Q: The target is a rhodanese domain-containing protein from Undibacterium.

Target sequence: MEHMNQTEQTEQTKQIVSVAEFMRELSSANPPAVIDVRRRPAFEADSLQVVGAVWLDPEQVTNWAPALTQQQNVVVYCIKGHEVGINCASALNEAGIAARYLEGGLEAYKQAGGMLARRAG

Starting minibinder: NKELEKQIIALLNIMKGSAENAAAIMKSMVEKAKTSKEGQKDLKEFQKNFASSVKNNFKSLEDLIKAWLKSQ

The predicted pose of the binder on its target:
């Protein structure tokens, strides 16, 4: 008898992660490294972040991506999971770093009730 | 409460991973900072953002621990 979880195993899951899967991974023993790649104005305008995330300027992705070569599981997120997050995940994978972008970005994560940290004033 | 305990353990694992990731990034940025003023600015900004992230995550951890203690 088998309890099969038919999670996403398509080529899409190599670079994309759903909010539900991401939240499950954050609750695991080995959570992903989480990078906030919102453009600077968006990052500065919203004090909320995913717990454990650190901001890295997406305009500088080619400069900082090599620093992540020792990380085996990276998730990047922007506001809505569009071009910025996709481009950063792609740049990281081209550098040999296993990276995914969060589908729906920070917006979807907030709506799902994900754990957040707030930057003080 | 077992759910609060799970959340505390998860946040601790996240904070550990975040610190390891930040150390690797700063180590790389220090090398660039030796040869460029842009690298020095990037290192200072990253350190500021990481320090803020650490402070905010410890606040979240404090809140979870307080809630867990009240549930005992």
């Amino acid at each position: 008898m088998e309890h099969m979880n038919q999670t996403e195993q398509t080529e899409q899951t190599k670079q994309i992660v759903s909010v539900a899967e991401f939240m499950r991974e954050l609750s695991s023993a080995n959570p992903p490294a989480v990078i906030d790649v919102r453009r600077r104005p968006a990052f500065e305008a919203d004090s909320l972040q995913v717990v454990g995330a650190v901001w890295l300027d997406p305009e500088q992705v080619t400069n900082w991506a090599p620093a992540l070569t020792q990380q085996q599981n990276v998730v990047v997120y922007c506001i809505k999971g569009h071009e910025v997050g996709i481009n950063c995940a792609s740049a990281l994978n081209e550098a040999g770093i296993a990276a995914r972008y969060l589908e729906g970005g920070l917006e979807a994560y907030k709506q799902a009730g994900g754990m957040l940290a707030r930057r003080a004033g | 409460n077992k759910e609060l305990e799970k959340q505390i353990i998860a946040l601790l694992n996240i904070m550990k991973g975040s610190a390891e990731n930040a150390a690797a990034i700063m180590k790389s940025m220090v090398e660039k900072a030796k040869t460029s003023k842009e690298g020095q600015k990037d290192l200072k900004e990253f350190q500021k953002n990481f320090a803020s992230s650490v402070k905010n995550n410890f606040k979240s951890l404090e809140d979870l621990i307080k809630a867990w203690l009240k549930s005992q």

A: All structures and binding outcomes here are computed predictions, not laboratory measurements.

Q: In the binder's first helix, Ile14 rests against the target's Leu26, Pro31 and Val51. In its second, Asn57 hydrogen-bonds to the backbone of target Gly52. What do I14T and N57L do together?

A: The variant is predicted to bind far more weakly, with no reliable placement on the target. Threonine offers less nonpolar surface and leucine's side chain cannot hydrogen-bond, so either could be responsible.

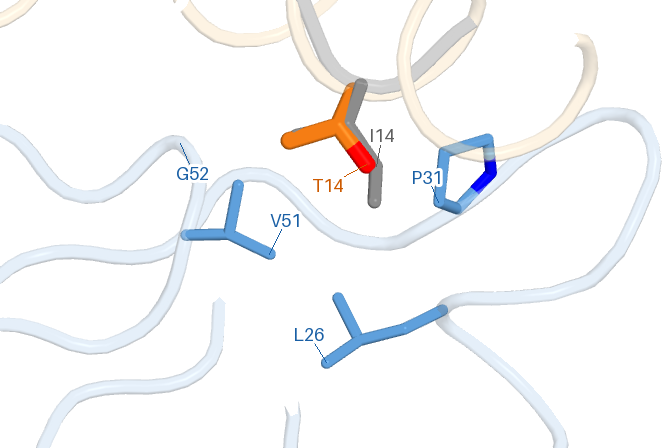
I14T, with the old side chain gray, the new one orange, and target Leu26, Pro31, Val51 and Gly52 blue. These views use one predicted model apiece and draw its polar contacts as dashes; the description keeps to bonds found in a majority of the models.

Q: What about S18K? The binder's Ser18 lies against target Gly52 and hydrogen-bonds to its backbone.

A: A large predicted loss follows, and the binding geometry becomes uncertain. Serine fits close to that backbone, where lysine probably lacks room.

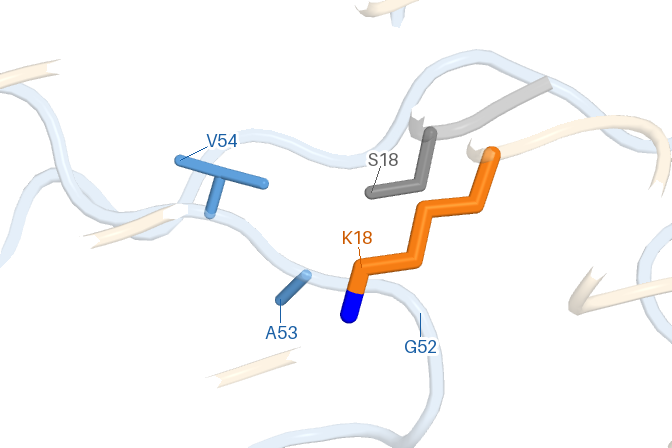
S18K beside target Gly52, Ala53 and Val54.

Q: The binder's Phe46, in helix 2, contacts target Val54 and Leu56. How does F46Y fare?

A: It is predicted to bind much more weakly, without a dependable pose. The added hydroxyl may be crowded or left unpartnered among these nonpolar residues.

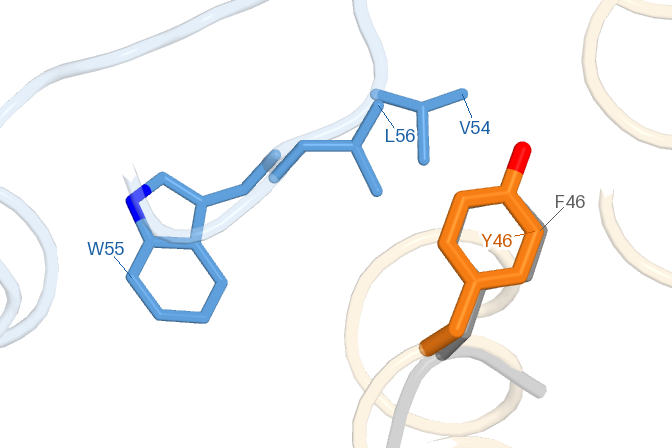
F46Y, overlaid on the earlier pose, with target Val54, Trp55 and Leu56.

Q: And A24L with S53H? Binder Ala24 grazes target Ala67, while binder Ser53 hydrogen-bonds to the backbone of target Ala53.

A: The predicted loss is large, and no clear arrangement emerges. Both substitutions add bulk, and either might hold the surfaces apart.

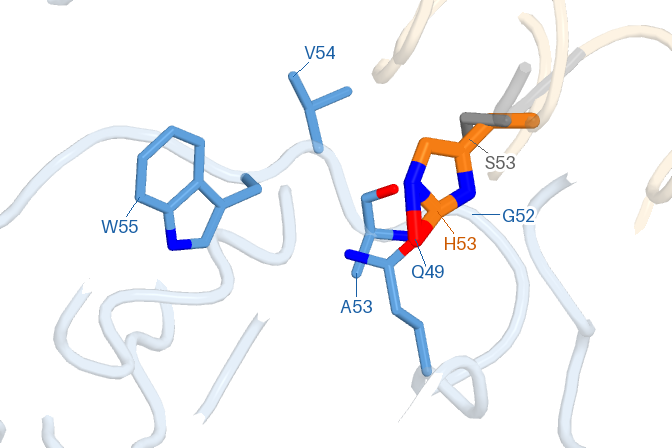
S53H near target Gly52, Ala53 and Val54.

Q: What happens with S28D and F58M? Binder Ser28 touches target Ala67, and binder Phe58 has no consistent partner on the target.

A: This variant is predicted to bind more weakly. Asp28 hydrogen-bonds to the backbone of target Gln70, binder Asn49 gains a bond to target Trp55's backbone, and Met58 stays off the interface. These contacts don't explain the loss.

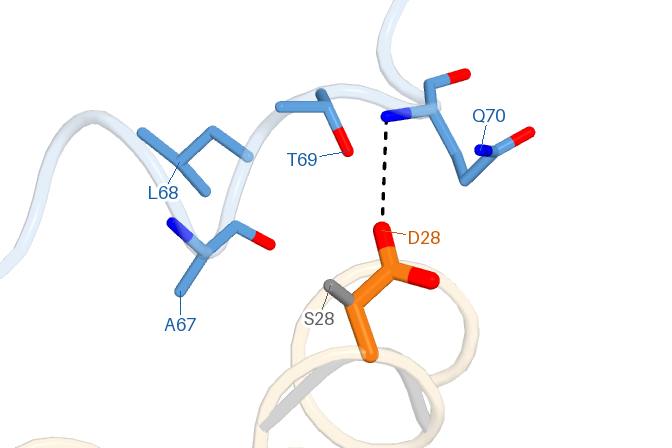
S28D near target Ala67 and Gln70, with the old binder overlaid on the new pose.

Q: In helix 2, binder Phe50 leans on target Val54. Binder Asn56 touches target Arg118 and Arg119, hydrogen-bonding to Arg118's backbone. What do F50Y and N56D bring?

A: A large predicted gain, making this the current lead. Tyr50 stays on Val54, while Asp56 keeps the backbone bond and touches target Ala117 and Arg118. Binder Ser52 gains a bond to target Ala120's backbone, though binder Ser53 loses its bond and helix 1 loosens around target Val51 and Met115. A negative charge may suit the nearby arginines, but neither substitution is tested alone.

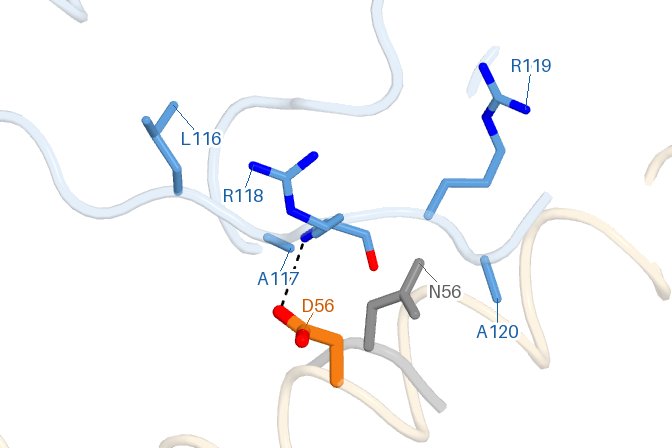
N56D beside target Ala117, Arg118, Arg119 and Ala120.

Q: With those carried forward, what about N13K? Binder Asn13 sits against the target loop at Ala29 and Pro31.

A: The variant is predicted to bind far more weakly than the current lead. Lys13 only skims those residues, the binder shifts, and its Lys32 loses a bond to target Asn63's backbone. The compact, neutral asparagine probably fits this loop better.

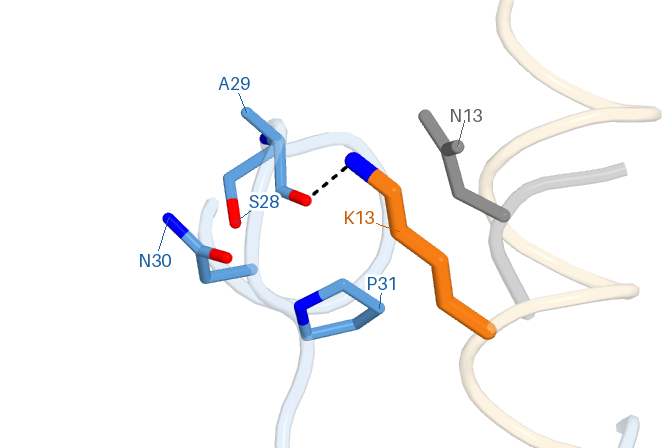
N13K beside target Ala29 and Pro31.

Q: Binder Tyr50 contacts target Val54, and binder Ser53 now just brushes target Gln49 and Ala53. How do Y50L and S53Q compare?

A: They bring a large predicted loss and no trustworthy pose. Removing the ring or enlarging position 53 could each disturb the fit.

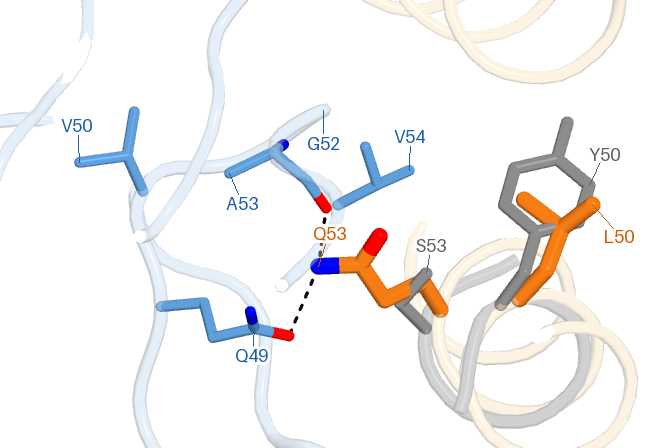
Y50L and S53Q near target Gln49, Ala53 and Val54.

Q: What does I14S do alone, where the binder's isoleucine meets target Leu26, Pro31 and Val51?

A: Predicted binding is much weaker, and the placement is unresolved. Serine is probably too short to cover that nonpolar patch.

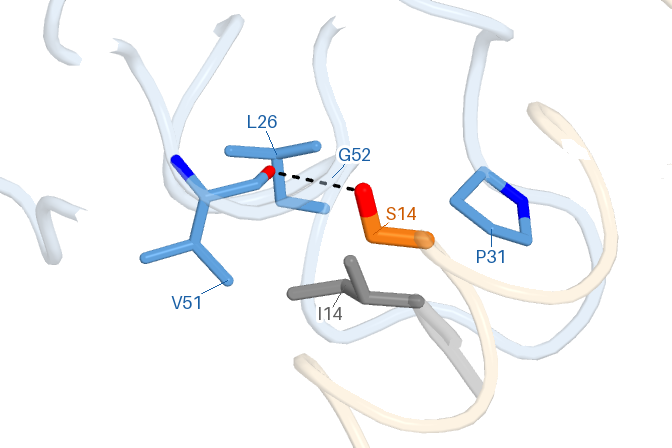
I14S facing target Leu26, Pro31 and Val51.

Q: Binder Glu45 forms a salt bridge with target Arg40 but also lies near the like-charged target Glu44. What is the effect of E45Q?

A: A large predicted loss, with no convincing docked structure. Glutamine keeps the shape but drops the charge, suggesting that attraction to Arg40 outweighs any repulsion.

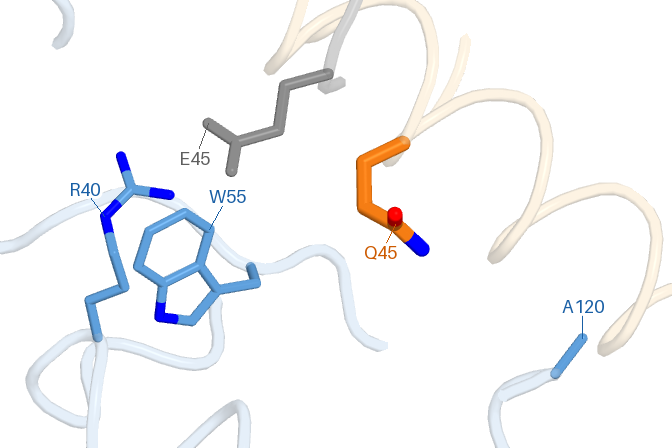
E45Q near target Arg40.

Q: And S18Q with N49R? Binder Ser18 bonds to target Gly52's backbone, and binder Asn49 touches target Phe43.

A: The pair is predicted to bind far more weakly, leaving the pose in doubt. Crowding at position 18 would echo S18K, although the arginine may contribute.

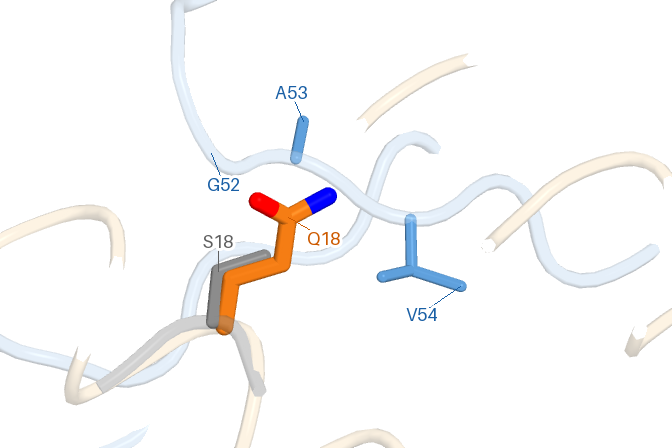
S18Q beside target Gly52, Ala53 and Val54.

Q: Binder Gly17, in helix 1, makes no lasting contact with the target. What comes of G17Q?

A: It is predicted to bind more tightly and becomes the current lead. Gln17 reaches target Pro31, Pro32 and Ala33 and hydrogen-bonds to target Gln71. It likely fills unused space, and glutamine also favors a helix more than glycine does.

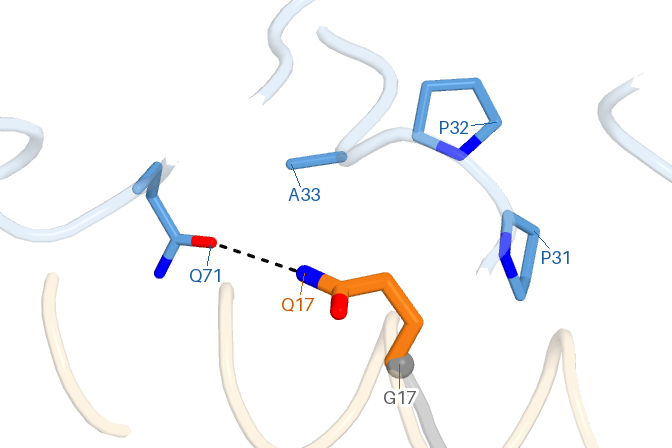
G17Q with target Pro31, Pro32, Ala33 and Gln71.

Q: In that design, binder Asn49 touches target Phe43 and Arg119. What does N49Y do?

A: Predicted binding is about the same, so the substitution is not kept. Tyr49 adds contact with target Trp55, while binder Gln17 loses target Pro32. There seems to be room for a ring here, but little reward.

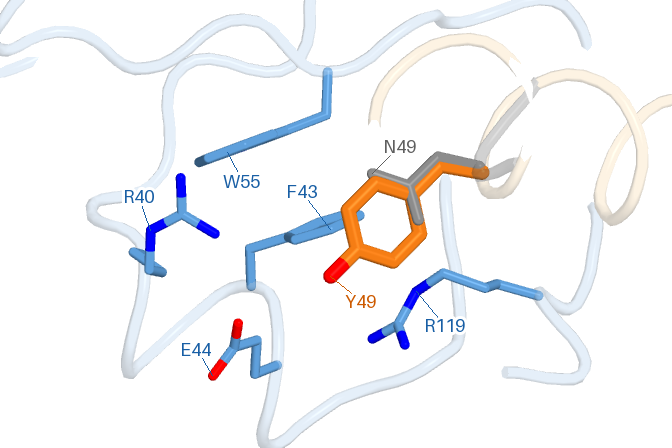
N49Y among target Phe43, Trp55 and Arg119.

Q: What about D56E? Binder Asp56 lies against target Ala117 and Arg118, bonding to the latter's backbone.

A: That gives a predicted loss. Glu56 still touches Arg118 but loses Ala117 and the hydrogen bond, and binder Ser52 leaves target Arg119. With the charge unchanged, the extra length is the likely cause.

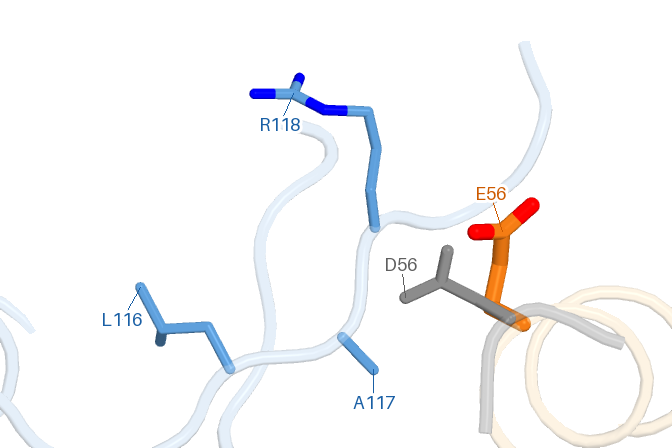
D56E beside target Ala117 and Arg118.

Q: Binder Ile25, in helix 1, nestles against target Leu56 and Leu68. How does I25Y fare?

A: It is predicted to bind much more weakly and finds no well-defined pose. Tyrosine is probably too bulky for the space by these leucines.

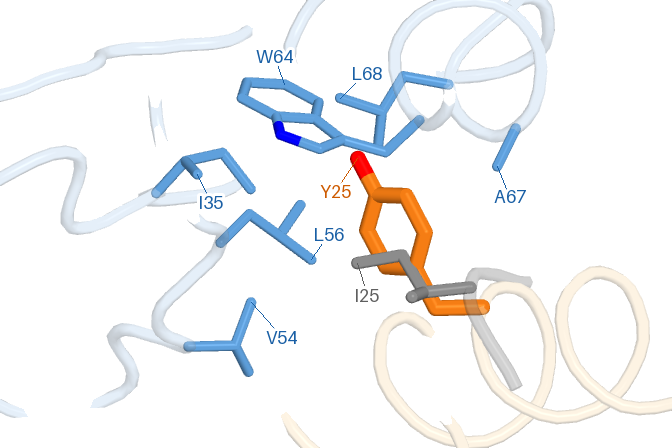
I25Y, overlaid on the earlier pose, near target Leu56 and Leu68.

Q: Along binder helix 1, Leu11 grazes target Val51 and Met115, Ile14 contacts target Leu26, Pro31 and Val51, and Asn21 touches target Ala33. What do L11W, I14R and N21L do together?

A: The variant is predicted to bind more tightly and becomes the current lead. Trp11 settles against Val51 and Met115. Arg14 keeps isoleucine's contacts, adds Met115, and hydrogen-bonds to target Tyr109 and Val51's backbone. Leu21 spreads across target Ala33, Ile35, Val54 and Leu68. Binder Asp56 also bonds to target Ala120's backbone, and binder Asn57 to target Gly52's. Fuller nonpolar coverage and new hydrogen bonds plausibly help, but no single substitution can be credited.

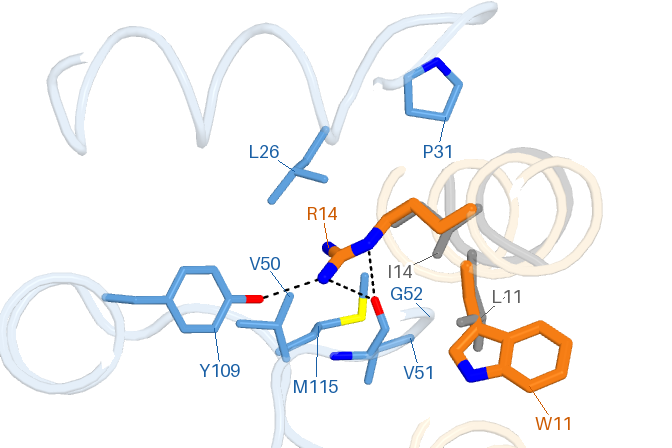
L11W and I14R with target Leu26, Pro31, Val51, Tyr109 and Met115.

Q: What about R14K with N57G? Binder Arg14 covers the target's Leu26 patch and bonds to Val51 and Tyr109, while binder Asn57 touches Val51 and bonds to Gly52's backbone.

A: The outcome is a predicted loss. Lys14 retains only Leu26 and Pro31, Gly57 merely brushes target Ala117, and binder Trp11 slips off Val51. Both positions lose their hydrogen bonds, so either or both may account for it.

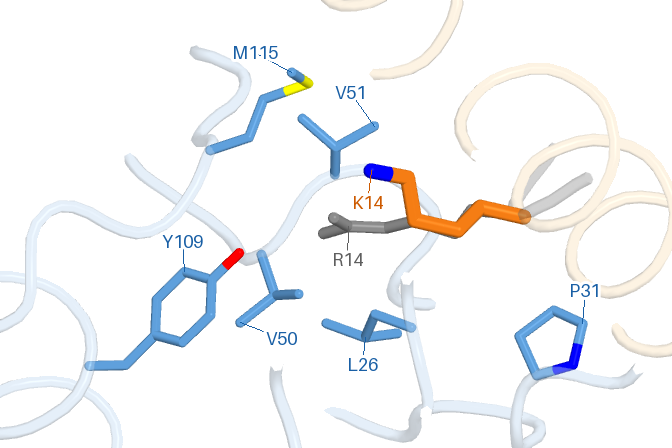
R14K near target Leu26, Pro31, Val51 and Tyr109.

Q: Binder Ser28 rests on target Ala67. What does S28N do?

A: Predicted binding is essentially unchanged, and the current lead stays. Asn28 keeps that contact, while binder Leu21 and Ile25 lose target Leu68. The position appears to accept either small, neutral side chain.

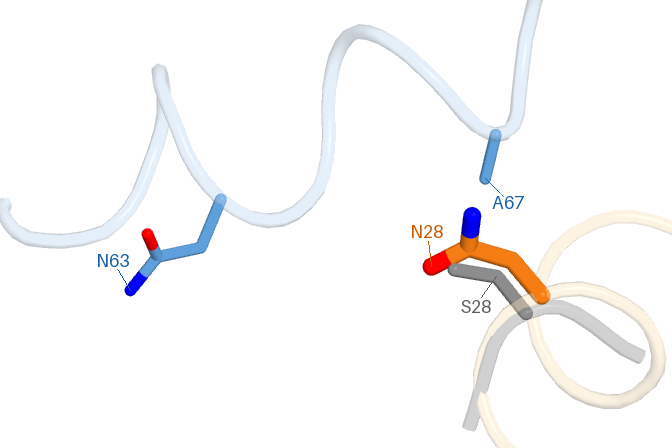
S28N near target Asn63 and Ala67.

Q: Which design is best overall?

A: The one carrying L11W, I14R, G17Q, N21L, F50Y and N56D. It is predicted to bind far more tightly than the start, with a confidently modelled interface.

Final minibinder: NKELEKQIIAWLNRMKQSAELAAAIMKSMVEKAKTSKEGQKDLKEFQKNYASSVKDNFKSLEDLIKAWLKSQ

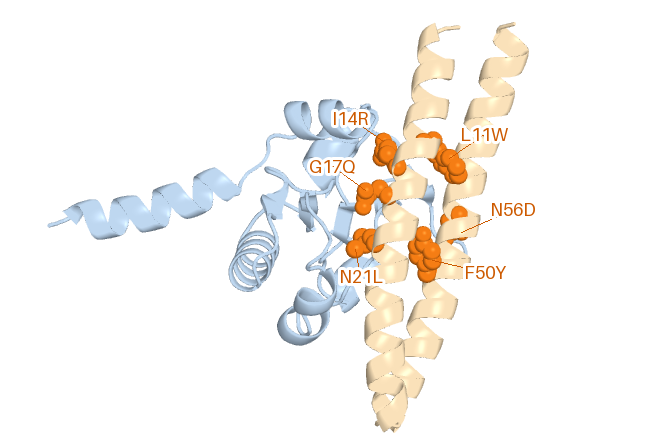
The final complex, with the target pale blue, the binder pale orange and changed side chains as orange spheres.

Q: What does this target want from a binder?

A: On binder helix 1, the predictions favor covering the target's nonpolar surface: Trp11 on Val51 and Met115, Leu21 by Ile35 and Val54, and Ile25 by Leu56 and Leu68. Position 14 needs enough length to span target Leu26, Pro31 and Val51, with arginine adding hydrogen bonds. Gln17 fills space by target Pro32 and Ala33, while compact Asn13 and Ser18 suit the target's loops.

On helix 2, they favor a negative Glu45 facing target Arg40, aromatic Phe46 and Tyr50 on target Val54, a short Asp56 by target Arg118 to Ala120, and Asn57 bonding to target Gly52. Binder positions 28 and 49 allow some variation.

The predictions argue against long side chains at binder position 18, lysine at 13, serine at 14, tyrosine at 25 or 46, neutralizing 45 and lengthening 56. Enlarging position 53 also looks risky, though that appears only alongside other substitutions.